A valine on a helix of the target, the DUF1659 domain-containing protein from Enterococcus, lay at the heart of the site, where the CDR2 and CDR3 loops of a nanobody binder converged. Every judgement of binding below rests on predicted structures, so poses and outcomes alike were computed rather than measured.

Target sequence: MKLHKQTKLTAQLTIVGEEKPQKQTFANVIENPEGTAIMALGEVMASFDPENTSVASMIETVEFEHTN

Starting nanobody: QVQLQESGGGLVQPGGSLRLSCAASGTDDVPIALGWYRQAPGKERELVASIISGLPPLYAESVEGRFTISRDNVKNTLYLQMNSLKPEDTAMYYCRDFVSGSWGQGTQVTVSS

Numbering is sequential along each chain and follows no antibody scheme. At the start, that valine, target V44, met binder S50, I52 and F98. Binder I32 and V99 lay against target T36, while binder L47, L58 and A60 gathered around target F48. Binder G54 made a backbone hydrogen bond with target I30, and binder R96 a salt bridge with target E43. Each mutation was made in the best binder so far, called the parent sequence, and judged against it.

## Mutant L58Q

The predicted grip of the L58Q mutant on the target tightened. Leucine at this CDR2 position had rested against target F26 and F48. Glutamine kept both contacts and also reached target V44 and M45. Its longer, unbranched stem probably let it settle further along this nonpolar patch without bringing in a charge. L58Q was carried forward.

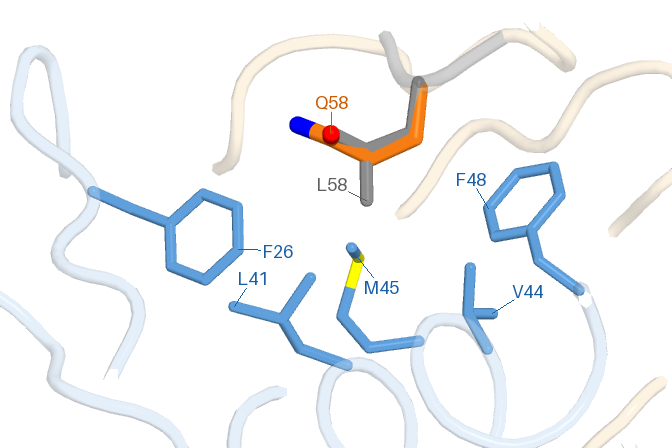
L58Q with target F26, L41, V44, M45 and F48; in the close-ups the old side chain is gray, the new one orange and the target's residues blue. In every panel, a dashed line is a polar contact in that particular model; a bond that most other predictions lack is treated as absent in the text.

## Mutant S50T

Once S50T was made in CDR2, the binder was predicted to hold the target far more loosely than the parent sequence did. Threonine touched target V44 as serine had, but binder I52 lost its contact with that valine. The added methyl group may have crowded a closely fitted spot, and serine was kept.

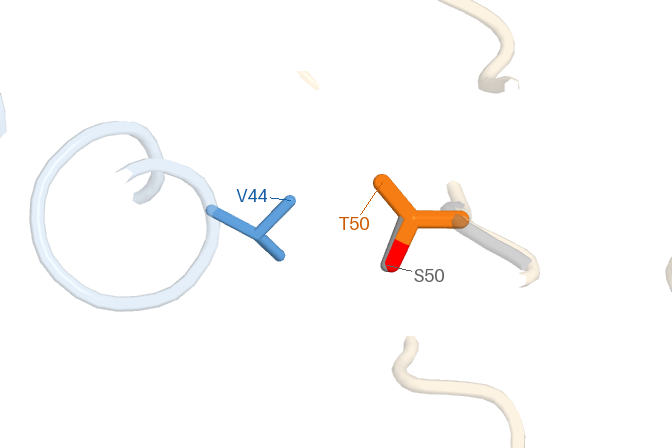
S50T beside target V44.

## Mutant G54N

Next G54N was examined, and modelled binding was greatly diminished by it. The CDR2 glycine had bonded through its backbone to I30, in a target loop, whereas the mutant could not be placed reliably on the target. Glycine allows close approaches and backbone angles that other residues resist, and the hydrogen bond plausibly depended on that freedom. The mutation was dropped.

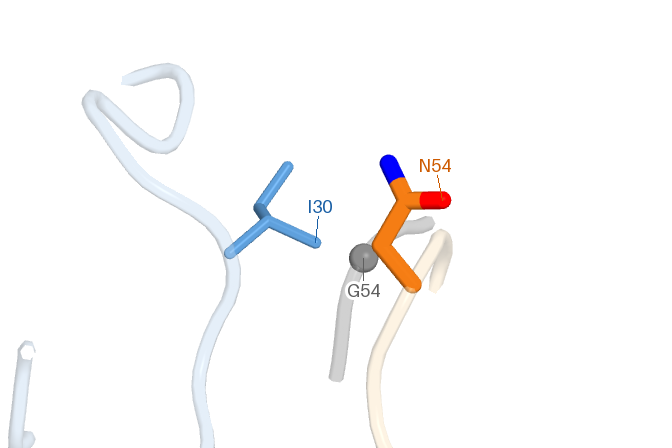
G54N beside target I30.

## Mutant S53R

For the S53R mutant, the computed verdict was an improved binder. Serine at this CDR2 position had only grazed target A37. Arginine lay against target E34 and formed a salt bridge with it. A long, positively charged side chain suits an acidic loop residue beyond the reach of serine, and this pairing probably explained the gain. S53R joined L58Q in the parent sequence.

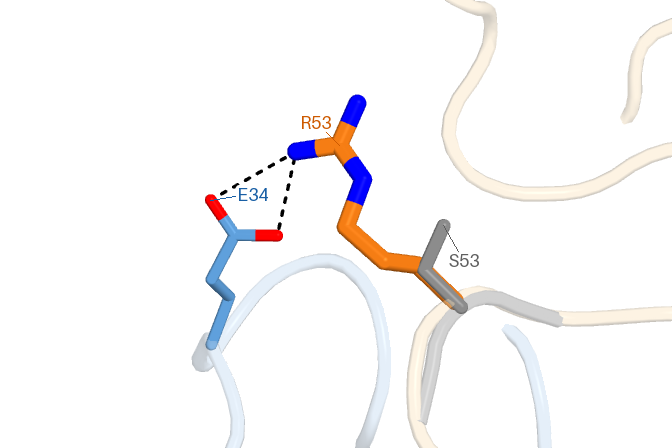
S53R beside target E34.

## Mutant Y59W

The modelled grip of the Y59W mutant neither tightened nor loosened appreciably. Tyrosine at this CDR2 position had merely brushed target F48, and tryptophan did the same. The larger ring apparently found no further surface to cover, so tyrosine stayed.

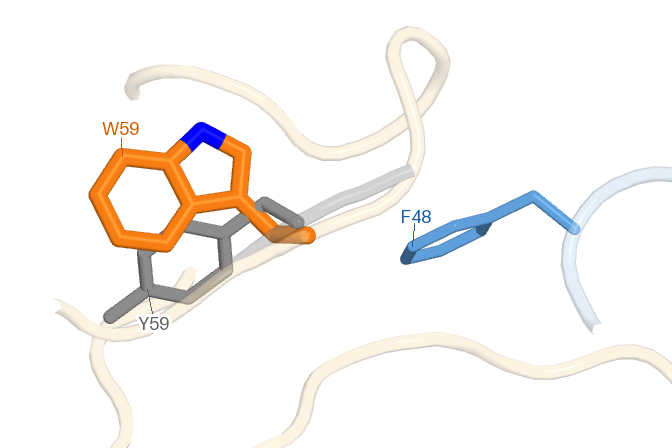
Y59W beside target F48.

## Mutant G54S

With G54S in place, the binder was expected to grip far more loosely than the parent sequence. Serine touched target I30, but without the backbone hydrogen bond that glycine had made. Its CDR2 neighbours suffered too: R53 no longer lay closely against target E34, and L55 lost a contact with target A37. Even a small side chain seemed enough to unseat this stretch of loop, and glycine was retained.

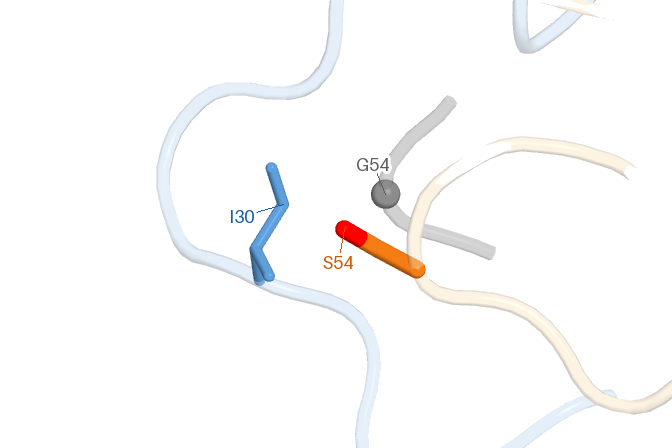
G54S beside target I30.

## Mutant S50Y

When S50Y was examined, predicted binding fell sharply. Serine had fitted against target V44, but with tyrosine no dependable arrangement of the complex emerged. If threonine was already too bulky here, an aromatic ring was presumably harder still to fit against the helix. The parent sequence stood.

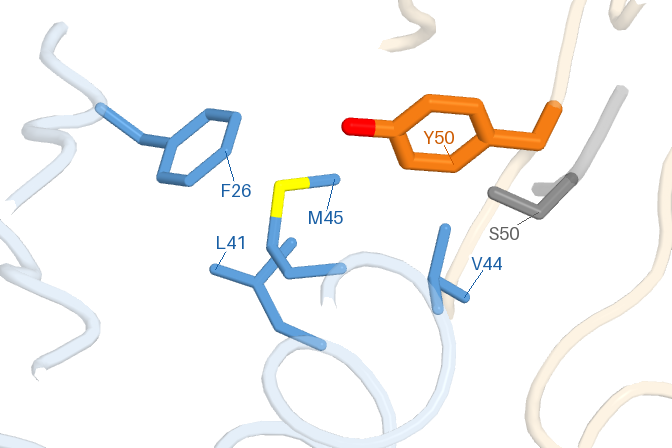
S50Y with target F26, L41, V44 and M45.

## Mutant S50M

The prediction for the S50M mutant was a badly impaired binder. Where serine had met target V44, methionine gave no trustworthy pose from which to read contacts. A flexible, nonpolar chain might seem a natural partner for valine, but together with threonine and tyrosine it suggested that space mattered more here than hydrophobicity. Serine again stayed.

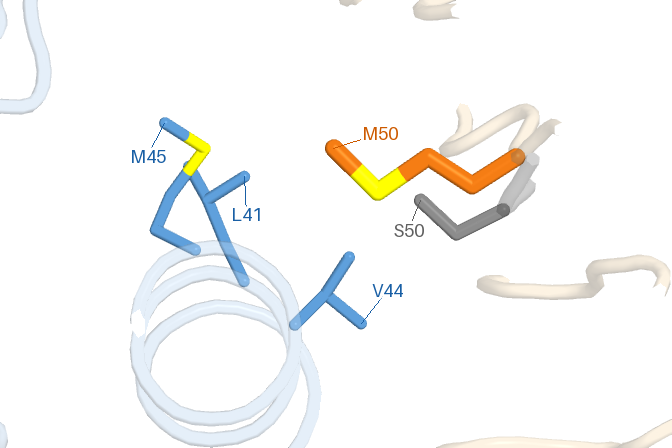
S50M with target L41, V44 and M45.

## Mutant P56L

The computed grip of the P56L mutant loosened greatly. The CDR2 proline had skimmed target A27, N28 and V29. Leucine made firmer contact with N28, but binder Q58 lost touch with target V44. Proline restricts the backbone, so its value may have lain in shaping the loop for its neighbours. It was kept.

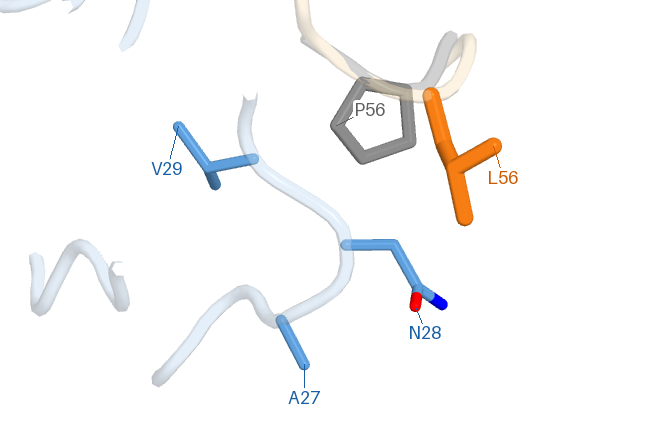
P56L with target A27, N28 and V29.

## Mutant I52R

Once I52R was made, the binder was predicted to hold on far more weakly than the parent sequence. The CDR2 isoleucine had nestled among target A37, A40 and L41, while the mutant had no convincing position on the target. That nonpolar helical face probably offered neither room for arginine nor compensation for burying its charge. The mutation was discarded.

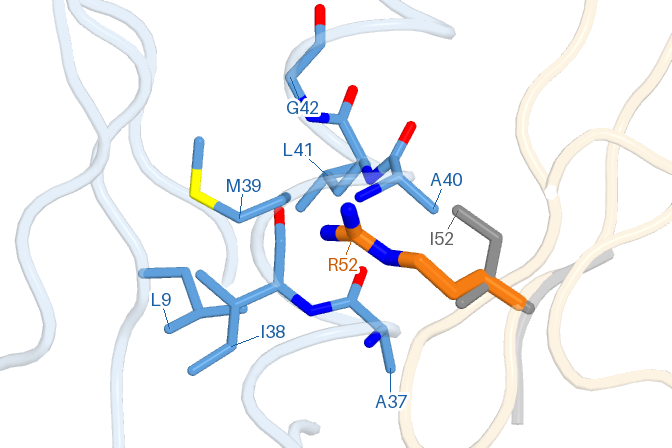
I52R laid onto the earlier design's pose, with target residues including L9, A37, A40 and L41.

## Mutant F98Y

Here F98Y, in CDR3, was examined, and expected binding was much diminished by it. Tyrosine lay against target E43 and V44 as phenylalanine had. Elsewhere, however, binder L55 parted from target A37 and binder V99 from target T36. Accommodating the hydroxyl group may have shifted the nanobody on the helix. Phenylalanine remained.

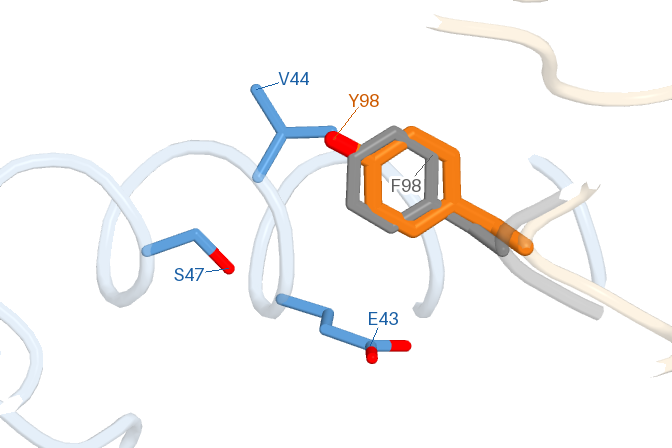
F98Y with target E43, V44 and S47.

## Mutant I32M

For the I32M mutant, the modelled verdict was a far poorer binder. The CDR1 isoleucine had covered target T36 and A37, whereas methionine touched E34 and A37. Binder Q58 gained a contact with target L41, but packing was lost between binder R53 and target E34, binder F98 and target E43, and binder V99 and target T36. The longer chain may have intruded on the arginine and disturbed the wider fit. I32M was not kept.

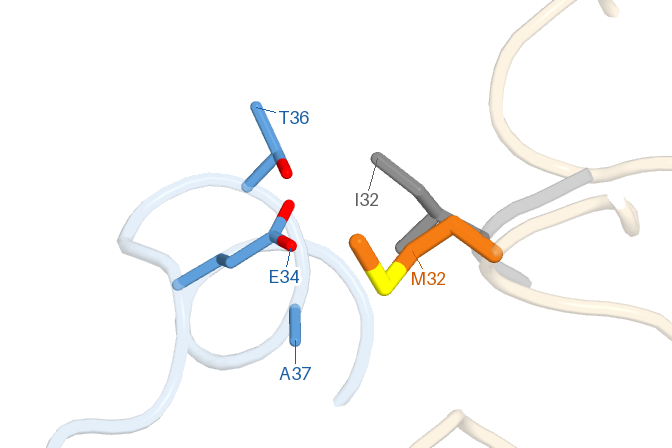
I32M with target E34, T36 and A37.

## Mutant I32F

The predicted grip of the I32F mutant slackened severely. Isoleucine had sat against target T36 and A37, but the phenylalanine complex was too uncertain to interpret. Taken with methionine, this suggested that the spot suited a compact, branched side chain better than a longer or broader one. Isoleucine stayed.

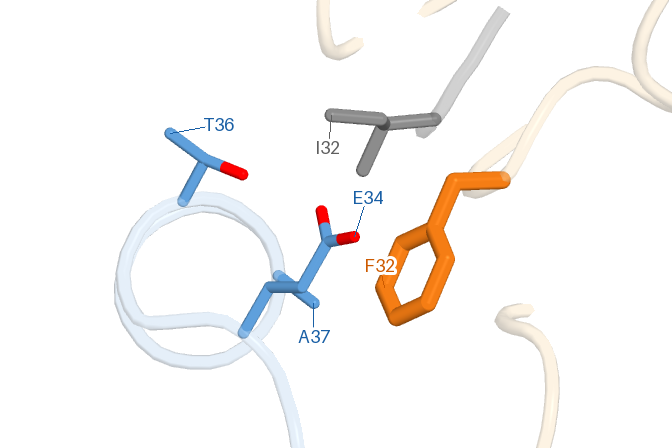
I32F with target E34, T36 and A37.

## Mutant Q58E

After Q58E, the binder was computed to grip much more loosely than the parent sequence. Glutamate kept the contacts with target F26, M45 and F48 but lost V44. Binder P56 settled against target N28, while binder L55 left target A37. Since glutamate and glutamine are nearly the same shape, the likely cost was a negative charge in nonpolar surroundings. Glutamine was retained.

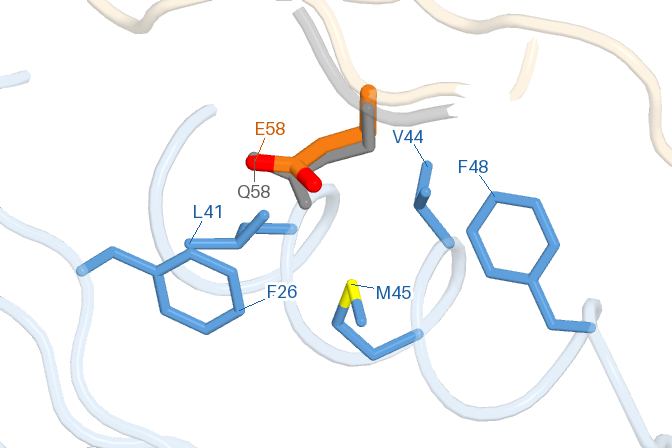
Q58E with target F26, L41, V44, M45 and F48.

## Mutant Q58N

Q58N was examined next, and it greatly reduced predicted binding. Asparagine reached only target F48, giving up F26, V44 and M45, and binder L55 again lost target A37. The amide group was unchanged but sat on a stem one carbon shorter, which pointed to reach as part of glutamine's advantage. The parent sequence was left as it was.

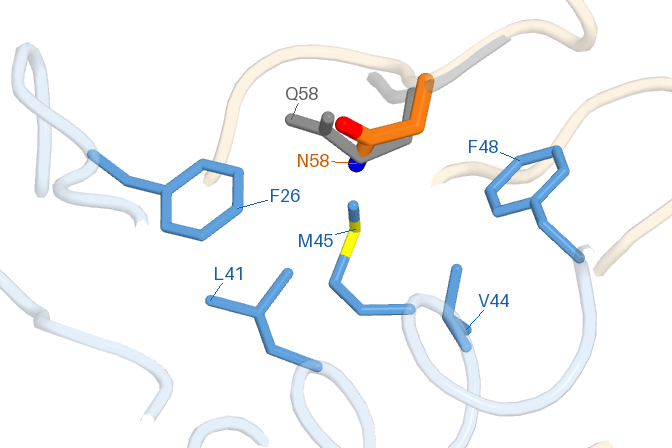
Q58N with target F26, L41, V44, M45 and F48.

## Mutant V30P

The verdict on the V30P mutant was a predicted improvement in binding. Neither valine nor proline at this CDR1 position made lasting contact with the target, so the contacts did not explain the gain. Proline may have steadied the loop carrying binder I32, though that is conjecture. V30P was carried forward.

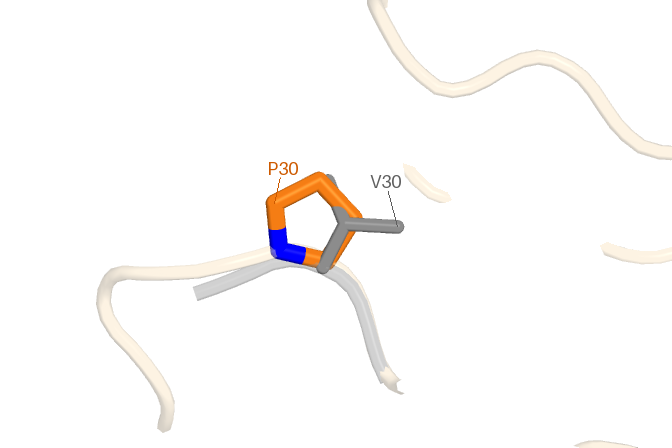
V30P, with no target residue close enough to be drawn.

## Mutant D29E

The expected grip of the D29E mutant stayed about the same. Neither aspartate nor glutamate at this CDR1 position engaged the target consistently. Lengthening the side chain while keeping its charge apparently mattered little, and aspartate remained.

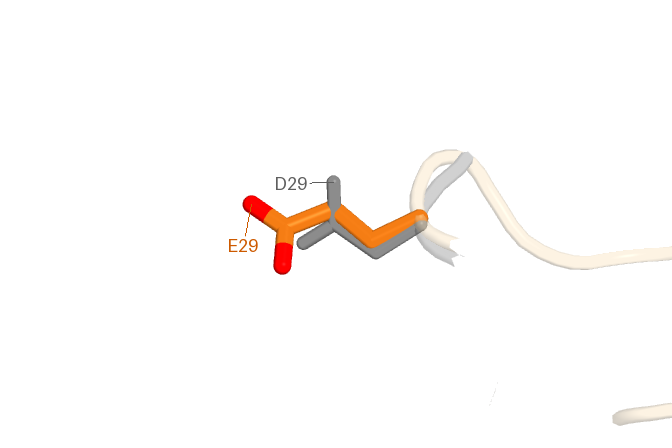
D29E, with no target residue near enough to be shown.

## Mutant F98N

Once F98N was made, the modelled hold on the target was far looser than that of the parent sequence. Phenylalanine had lain across target E43 and V44, but asparagine scarcely reached V44. Binder R96 lost its salt bridge with target E43, and binder Q58 its contact with target F48. The ring probably supplied a nonpolar surface that also helped seat the surrounding interface. The mutation was rejected.

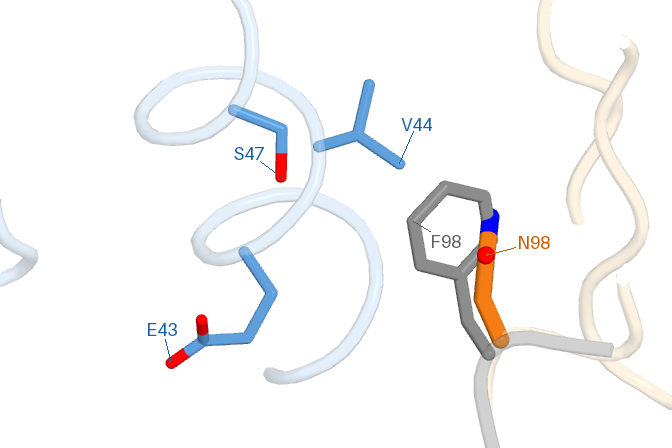
F98N with target E43, V44 and S47.

## What the target wanted

The best design combined V30P, S53R and L58Q. It was predicted to bind far better than the starting nanobody, and its interface was modelled with confidence.

Final nanobody: QVQLQESGGGLVQPGGSLRLSCAASGTDDPPIALGWYRQAPGKERELVASIIRGLPPQYAESVEGRFTISRDNVKNTLYLQMNSLKPEDTAMYYCRDFVSGSWGQGTQVTVSS

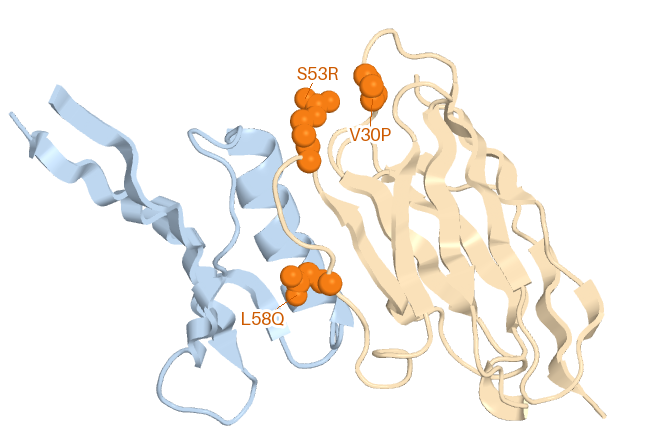
The whole final complex, with the target pale blue, the binder pale orange and the side chains that differ from the start as orange spheres.

The predictions favored a closely fitted, largely nonpolar cover for the target's helical face. On the binder, this meant branched aliphatic side chains at I32, against target T36 and A37, and at I52, against target A37, A40, L41 and V44, with a plain aromatic ring at F98 over target E43 and V44. Binder position 58 did best with glutamine, which was uncharged and long enough to span target F26, V44, M45 and F48. Binder L47, L55, A60 and V99 completed the cover, although they were never varied.

Around this core, the favored binder paired R53 with target E34 and R96 with target E43. It kept a small serine at position 50, glycine at 54 for the backbone bond to target I30, and prolines at 30 and 56, perhaps for loop shape. The predictions argued against added bulk at binder positions 50 and 54, longer or broader side chains at 32, charge at 52 or 58, a shorter reach at 58, and polar groups at 98.